# Recognizing a Helix and a Loop on a Lipocalin-Family Protein

A binder for this site had to cover exposed hydrocarbon while accommodating the polar groups scattered through it. The target, a Streptomycetaceae protein of the lipocalin / cytosolic fatty-acid binding protein family, presented methionine, isoleucine and leucine side chains among amides, lysines and backbone groups that are costly to remove from water.

Target sequence: MASVVGRYEMTSSDDNYDAYLKAIDVGMIQRNLAGKAKPTEEISENGGRYTLKTLTALKNTEINFVLGEEFDEETFDNRKIRSTVTRDGAKLVHVQKYGENEALIVRTFTDTSMEVTYSAQDVISARTFRRI

Starting 94-residue minibinder: SEELEKKIEEKMGELVDAVYDTFLLIKEKSASEEDAKRIMELLQSIINRYDQIYRMVEAAGGDAENLRKENNPLGSLIQILMDAFAAFLARAAQ

Predicted complex (target, then binder):
């Protein structure tokens, strides 16, 4: 079973990422910025507590969580939401609650890659990261 | 009107592009006097364009209410750039 711990550099993003961000009410400025960013994600774990960092040229974010335990998340567009991350085999399943709406981020890990799908309402977007 | 909103949206997008490119330049360049002058000129252009956009949104009034909420994120982005340039200048002074 592939480890989730590691560093991952984005290698592709599909044409739906902006639509996904619209579906979770991200404003135009932040969507434009997010569309230009080429993030690196770093995941570490210590004693059951996970840290997921998203690193870009202009902005870094970090979330800290225990699997299955709901936590407060500050999003890259500075909203405070309630989130839960669970593990399903080689997948990390991240549910974000935006009021009445939910977003689902599924990270699927292999020895060489992390495939990420972003879902909200009827919109699905995918990005691919390579393990570095 | 809708034409005005679209013009403002286009200018906002162009400004985000300029901020992003200038930020990359700041991070990539050596702290030379020549580079500092070039980056300062880009930053001044960005600030002038932000002021222009701000005035356009204010002049549009209620017709641009959806765009008024974007001024704060845009201003915050420019502040990040200004902070990066200040750090660049601090390196140049050493």
């Amino acid at each position: 079973m592939a480890s989730v711990v590691g560093r991952y550099e984005m290698t592709s993003s599909d044409d739906n990422y902006d639509a996904y961000l619209k579906a979770i009410d991200v404003g135009m400025i932040q969507r434009n910025l997010a569309g230009k960013a080429k993030p690196t994600e770093e995941i570490s774990e210590n004693g059951g507590r996970y840290t997921l960092k998203t690193l870009t040229a202009l902005k870094n974010t970090e979330i800290n969580f225990v699997l299955g335990e709901e936590f407060d998340e500050e999003t890259f567009d500075n909203r405070k939401i309630r989130s839960t991350v669970t593990r399903d085999g080689a997948k990390l399943v991240h549910v974000q609650k935006y009021g009445e709406n939910e977003a689902l981020i599924v990270r699927t890990f292999t020895d060489t890659s992390m495939e990420v799908t972003y879902s909200a309402q009827d919109v699905i977007s995918a990005r691919t990261f390579r393990r570095i | 009107s809708e034409e005005l909103e679209k013009k403002i949206e286009e200018k906002m997008g162009e400004l985000v592009d300029a901020v992003y490119d200038t930020f990359l330049l700041i991070k990539e360049k050596s702290a030379s006097e020549e580079d500092a002058k070039r980056i300062m000129e880009l930053l001044q252009s960005i600030i002038n364009r932000y002021d222009q956009i701000y005035r356009m949104v204010e002049a549009a009034g209620g017709d641009a209410e959806n765009l008024r909420k974007e001024n704060n994120p845009l201003g915050s982005l420019i502040q990040i750039l200004m902070d990066a340039f200040a750090a660049f200048l601090a390196r140049a002074a050493q």

The site comprised a helical stretch of the target, from M28 to K36, and a nearby loop bearing A57 and L58. The binder faced it with helices 1 and 3. Every structure and outcome described here was computed, and none was measured. Each variant was made from the best design so far and compared with it.

## 1. E70D

E70D made the binder far less likely to bind, by the model. On helix 3, E70 had lain against the target's G27, M28 and I29 and hydrogen-bonded to the backbone of the last two. The variant had no reliable predicted placement. Aspartate keeps the charge but is one methylene shorter, so it probably could not reach those backbone groups.

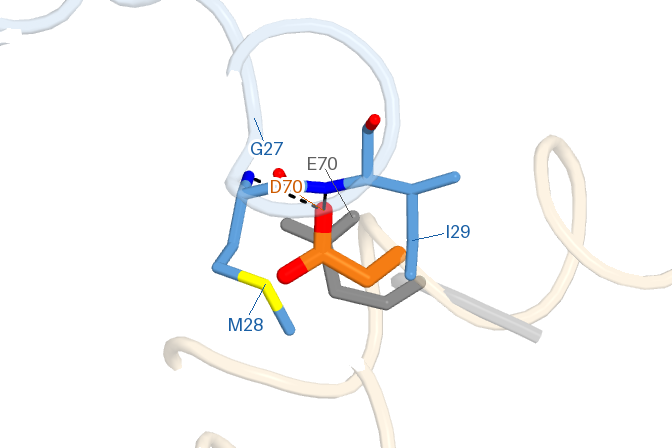
E70D beside target G27, M28 and I29, with the old side chain gray, the new one orange and the target's residues blue. Throughout, dashed lines are the polar contacts of just the one model drawn; only those that persist from model to model count as bonds in the text.

## 2. E70I

With E70I, predicted affinity was much lower, and the model again found no convincing complex. Isoleucine might seem suited to the target's M28 and I29, but its side chain cannot accept hydrogen bonds. Together, the two substitutions suggested that this position needed both reach and a polar tip, and E70 stayed.

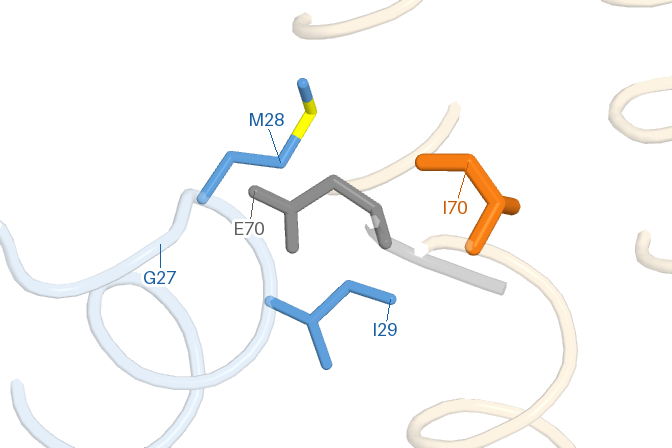
E70I with target G27, M28 and I29.

## 3. V16F

The V16F variant came out far behind in the prediction. On helix 1, V16 had nestled against the target's I29, N32 and L33. No dependable arrangement emerged with phenylalanine, whose ring was plausibly too large for a space that valine already filled.

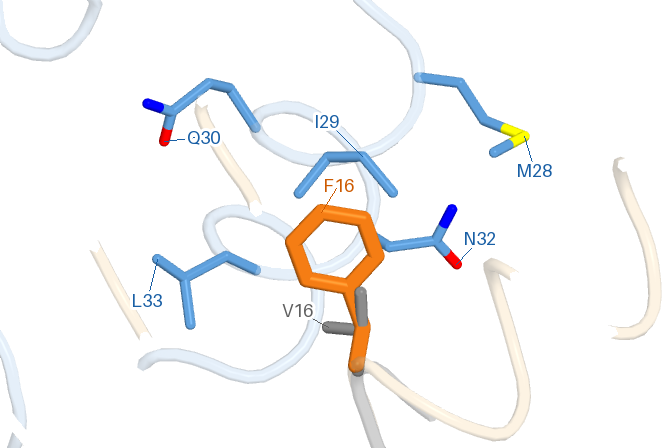
V16F, laid onto the earlier design's pose, with target M28, I29, Q30, N32 and L33.

## 4. M12F

M12F was predicted to be tolerated, with no real gain. Phenylalanine covered the target's M28 and I29 just as methionine had. One helical turn from V16, there was apparently room for a ring, but it found no additional partner. M12 was retained.

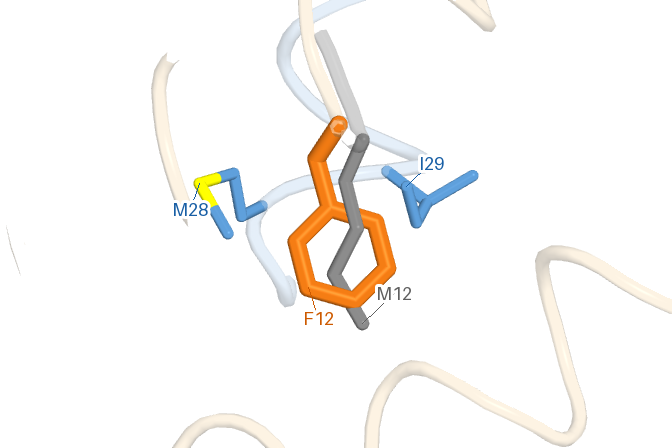
M12F with target M28 and I29.

## 5. E9I/D17Q

Predicted affinity fell sharply with E9I/D17Q. Both positions lie on helix 1, where E9 had rested on the target's M28 and D17 had formed a salt bridge with its K36. The pair removed two negative charges and left the binder's placement uncertain. Either change, or both, could have been responsible.

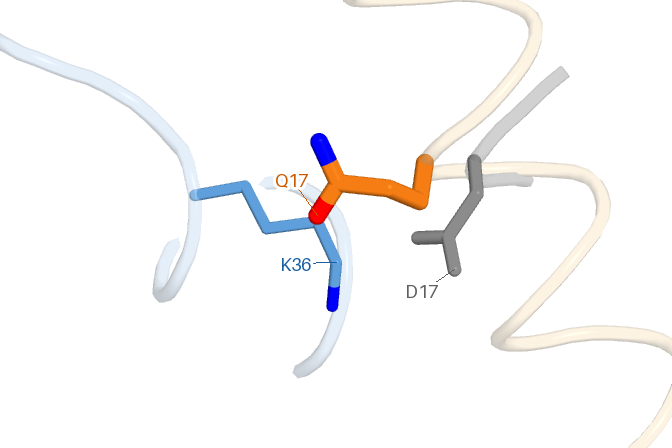
D17Q with target K36.

## 6. D17A/F23V

D17A/F23V was predicted to be severely damaging, and it yielded no trustworthy model of the complex. Alanine could not pair with the target's K36, while valine offered much less surface than F23, which had covered target A57 and L58 from helix 1. The two effects could not be separated, and the starting design remained the best so far.

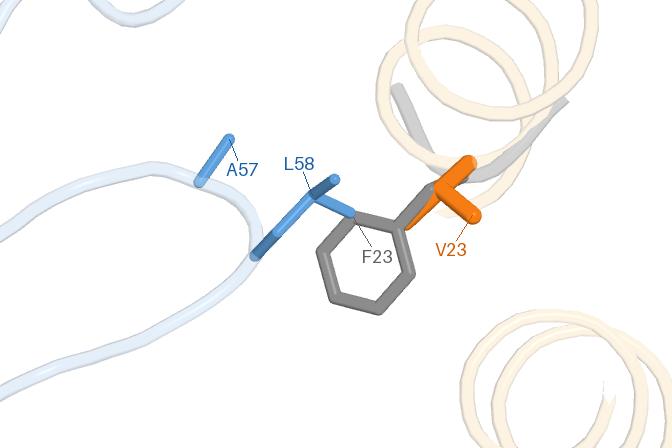
F23V with target A57 and L58.

## 7. D17G/L77Y

D17G/L77Y came out ahead in the prediction and became the best design so far. Glycine gave up the salt bridge and only grazed the target's K36. On helix 3, L77 had touched target L58, whereas tyrosine lay against I29, Q30 and L33 and hydrogen-bonded to Q30.

A ring with a polar tip suits such a mixed surface, although this variant alone could not apportion the credit. It did show that the salt bridge was dispensable in this setting.

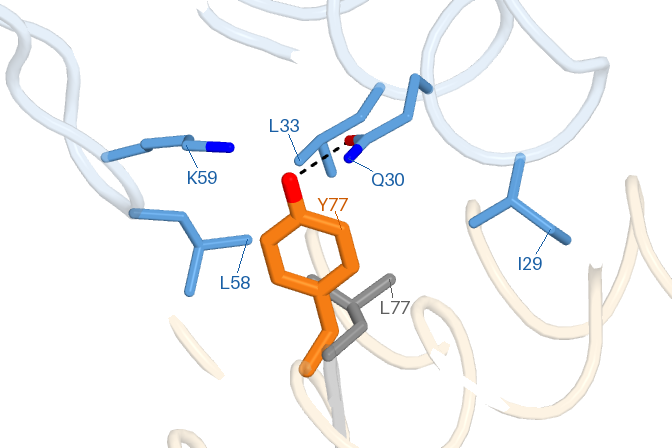
L77Y with target I29, Q30, L33, L58 and K59.

## 8. K27E

K27E made the binder more likely to bind, by the model, and was carried forward. Neither lysine nor glutamate at this helix 1 position made a lasting contact with the target, so contacts did not explain the gain. One possibility was that the charge reversal suited a site bearing the target lysines K36, K38 and K59.

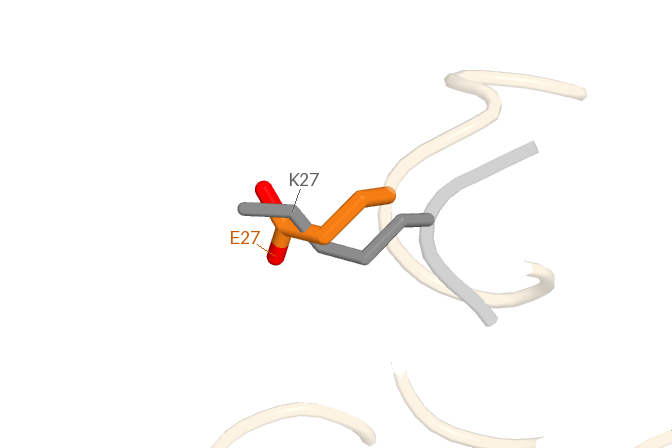
K27E, with no target residue close enough to be drawn.

## 9. G13V

Predicted affinity rose with G13V, which joined the best design so far. G13, on helix 1, had scarcely reached the target's M28 and N32. Valine settled against N32, and the binder's P73 gained a contact with target Q30. The added side chain probably filled a gap, and replacing a flexible glycine may also have steadied the helix.

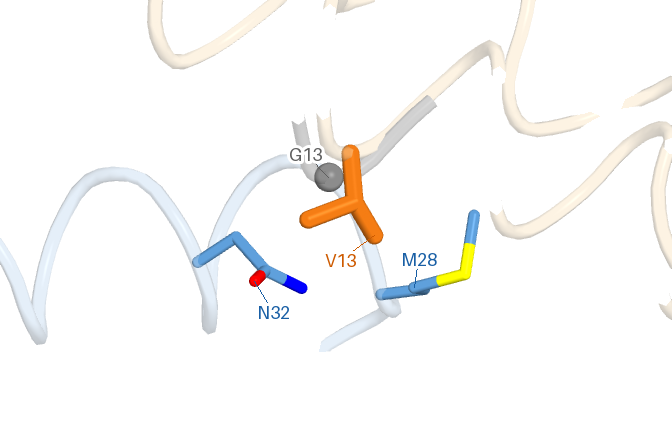
G13V with target M28 and N32.

## 10. V19R/L24M

The V19R/L24M variant was much less likely to bind, by the model. On helix 1, V19 had leaned on the target's L58, and L24 had only brushed its A57. The altered binder could not be placed with confidence. A long, charged arginine is an awkward partner for leucine, but the methionine change could not be excluded as a cause.

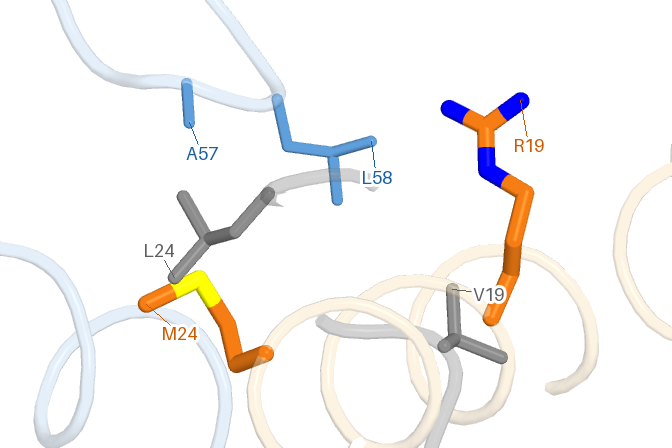
V19R/L24M with target A57 and L58.

## 11. Y20F

Y20F left predicted affinity essentially unchanged, and tyrosine was kept. From helix 1, Y20 had spanned the target's L33, K36, A37 and A57 and hydrogen-bonded to the backbone of K36. Phenylalanine lost that bond but preserved the packing. The ring therefore seemed to matter more than the hydroxyl, whose bond may have only repaid the cost of leaving water.

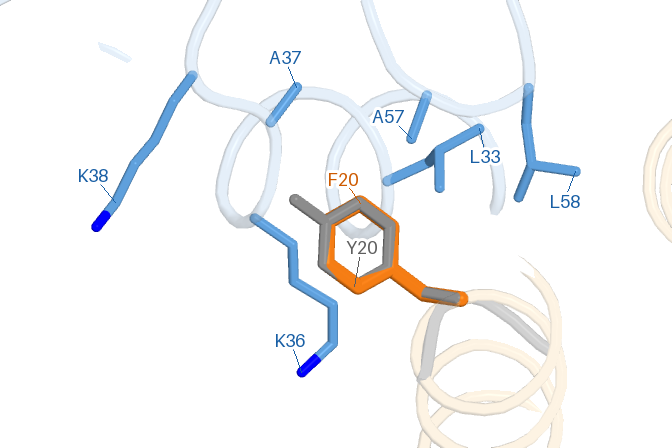
Y20F with target L33, K36, A37, K38, A57 and L58.

## 12. Y77F

Y77F came out behind in the prediction and was not adopted. In the best design so far, Y77 touched the target's I29, Q30, L33 and L58. Phenylalanine kept the first three contacts but lost L58 and the hydrogen bond to Q30. Unlike the hydroxyl at binder position 20, this one appeared to contribute, perhaps by both bonding and positioning the ring.

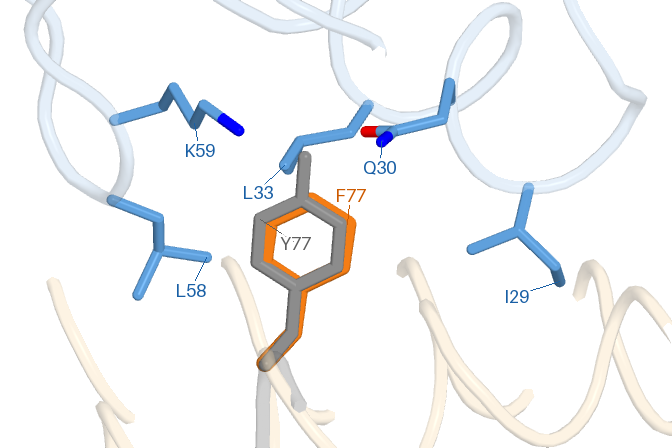
Y77F with target I29, Q30, L33, L58 and K59.

## 13. L74V

For L74V, predicted affinity was far lower. Valine still touched the target's I29 from helix 3, as leucine had, but contacts shifted on helix 1. The binder's M12 lost target M28, and its V16 lost I29 and N32, while its V13 picked up M28. The shorter, branched side chain seemed to alter how the whole binder sat on the target helix.

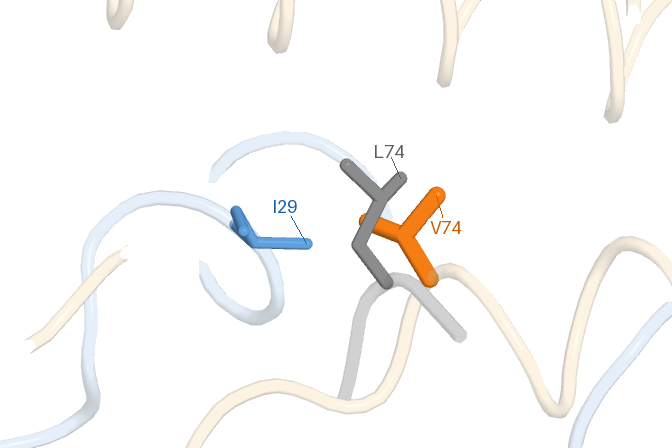
L74V with target I29.

## 14. Y77L

Restoring leucine with Y77L was predicted to be highly damaging. Of tyrosine's four target partners, only L33 remained. The hydrogen bond to Q30 disappeared, and the binder's I80 lost its contact with target L58.

The predicted order at this position was thus tyrosine, phenylalanine, leucine, suggesting that both ring and hydroxyl counted. It also supported L77Y as a source of the gain in variant 7, though D17G was never tested alone.

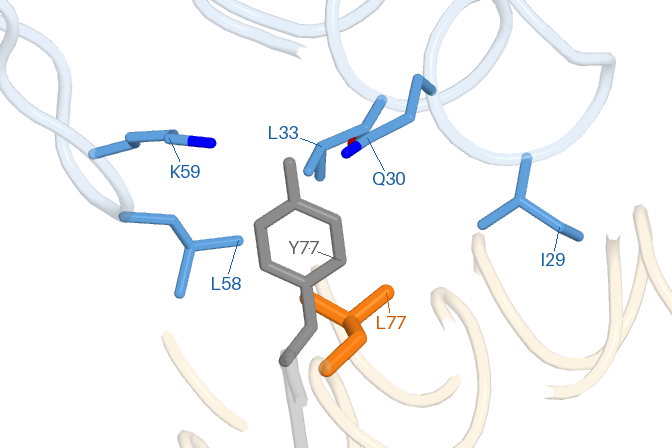
Y77L with target I29, Q30, L33, L58 and K59.

## 15. F23M

The F23M variant came out about level in the prediction, so F23 stayed. Methionine maintained the contacts with target A57 and L58, suggesting that a long nonpolar chain could stand in for the ring. Elsewhere, the binder's D21 gained a salt bridge to target K36, and its E27 reached A57. These gains may have offset the loss of binder V16's contacts with I29 and N32 and of binder Y20's hydrogen bond.

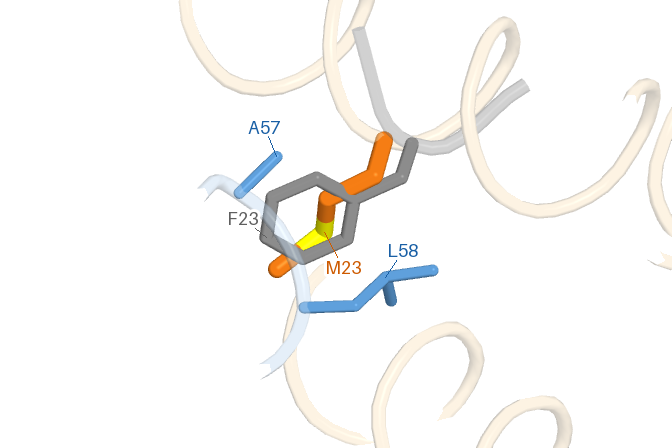
F23M with target A57 and L58.

## 16. L74A

L74A left the binder far less likely to bind, by the model. Alanine still touched the target's I29, but the binder's E70 lost its packing against target G27 and M28 and its hydrogen bond to the M28 backbone. As with valine, the direct contact survived while others gave way. Leucine's bulk probably held the surrounding interface in position.

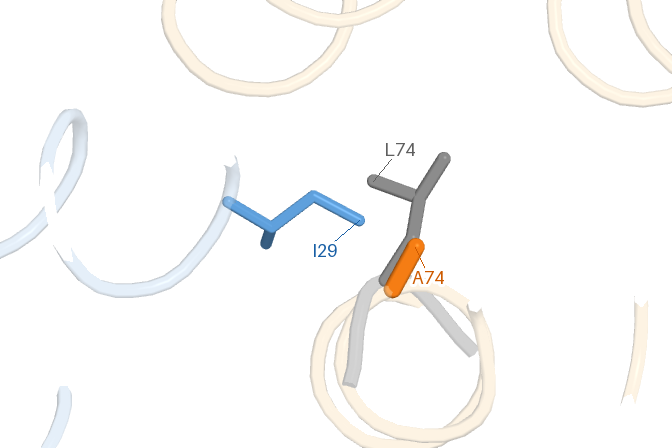
L74A with target I29.

## What the predictions favored

The best design overall was variant 9, which carried G13V/D17G/K27E/L77Y. It came out far ahead of the starting design in the prediction, and its interface was modelled with confidence.

Final sequence: SEELEKKIEEKMVELVGAVYDTFLLIEEKSASEEDAKRIMELLQSIINRYDQIYRMVEAAGGDAENLRKENNPLGSYIQILMDAFAAFLARAAQ

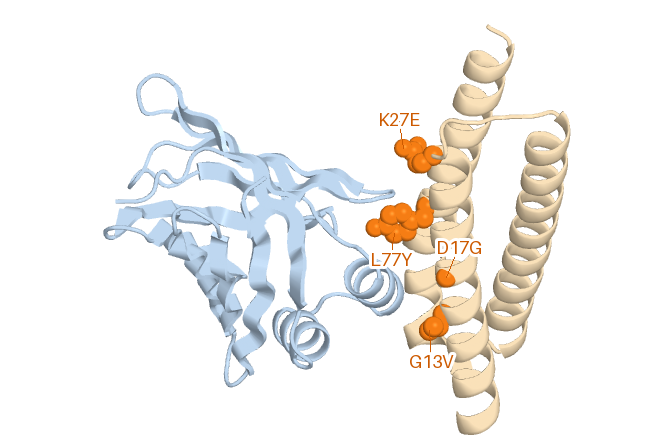
The final complex, with the target pale blue, the binder pale orange and the side chains that differ from the start shown as orange spheres.

Against the target's helix, the predictions favored three residues on binder helix 3: a glutamate at 70 to reach the backbone of M28 and I29, a leucine at 74 against I29, and a tyrosine at 77 to cover I29, L33 and L58 while bonding to Q30. On helix 1, they favored compact valines at 13 and 16, and glutamate over lysine at 27.

Other binder positions allowed some choice among large, mostly nonpolar side chains. Methionine or phenylalanine served at 12, over target M28 and I29, and at 23, over A57 and L58. Either tyrosine or phenylalanine served at 20, and the salt bridge from position 17 was not required.

The changes to avoid, by the model, were shortening E70 or making it nonpolar, shrinking L74, stripping Y77 of its hydroxyl or ring, and putting a bulky ring at 16. E9I/D17Q, D17A/F23V and V19R/L24M were also disfavored, though each was tested only as a pair.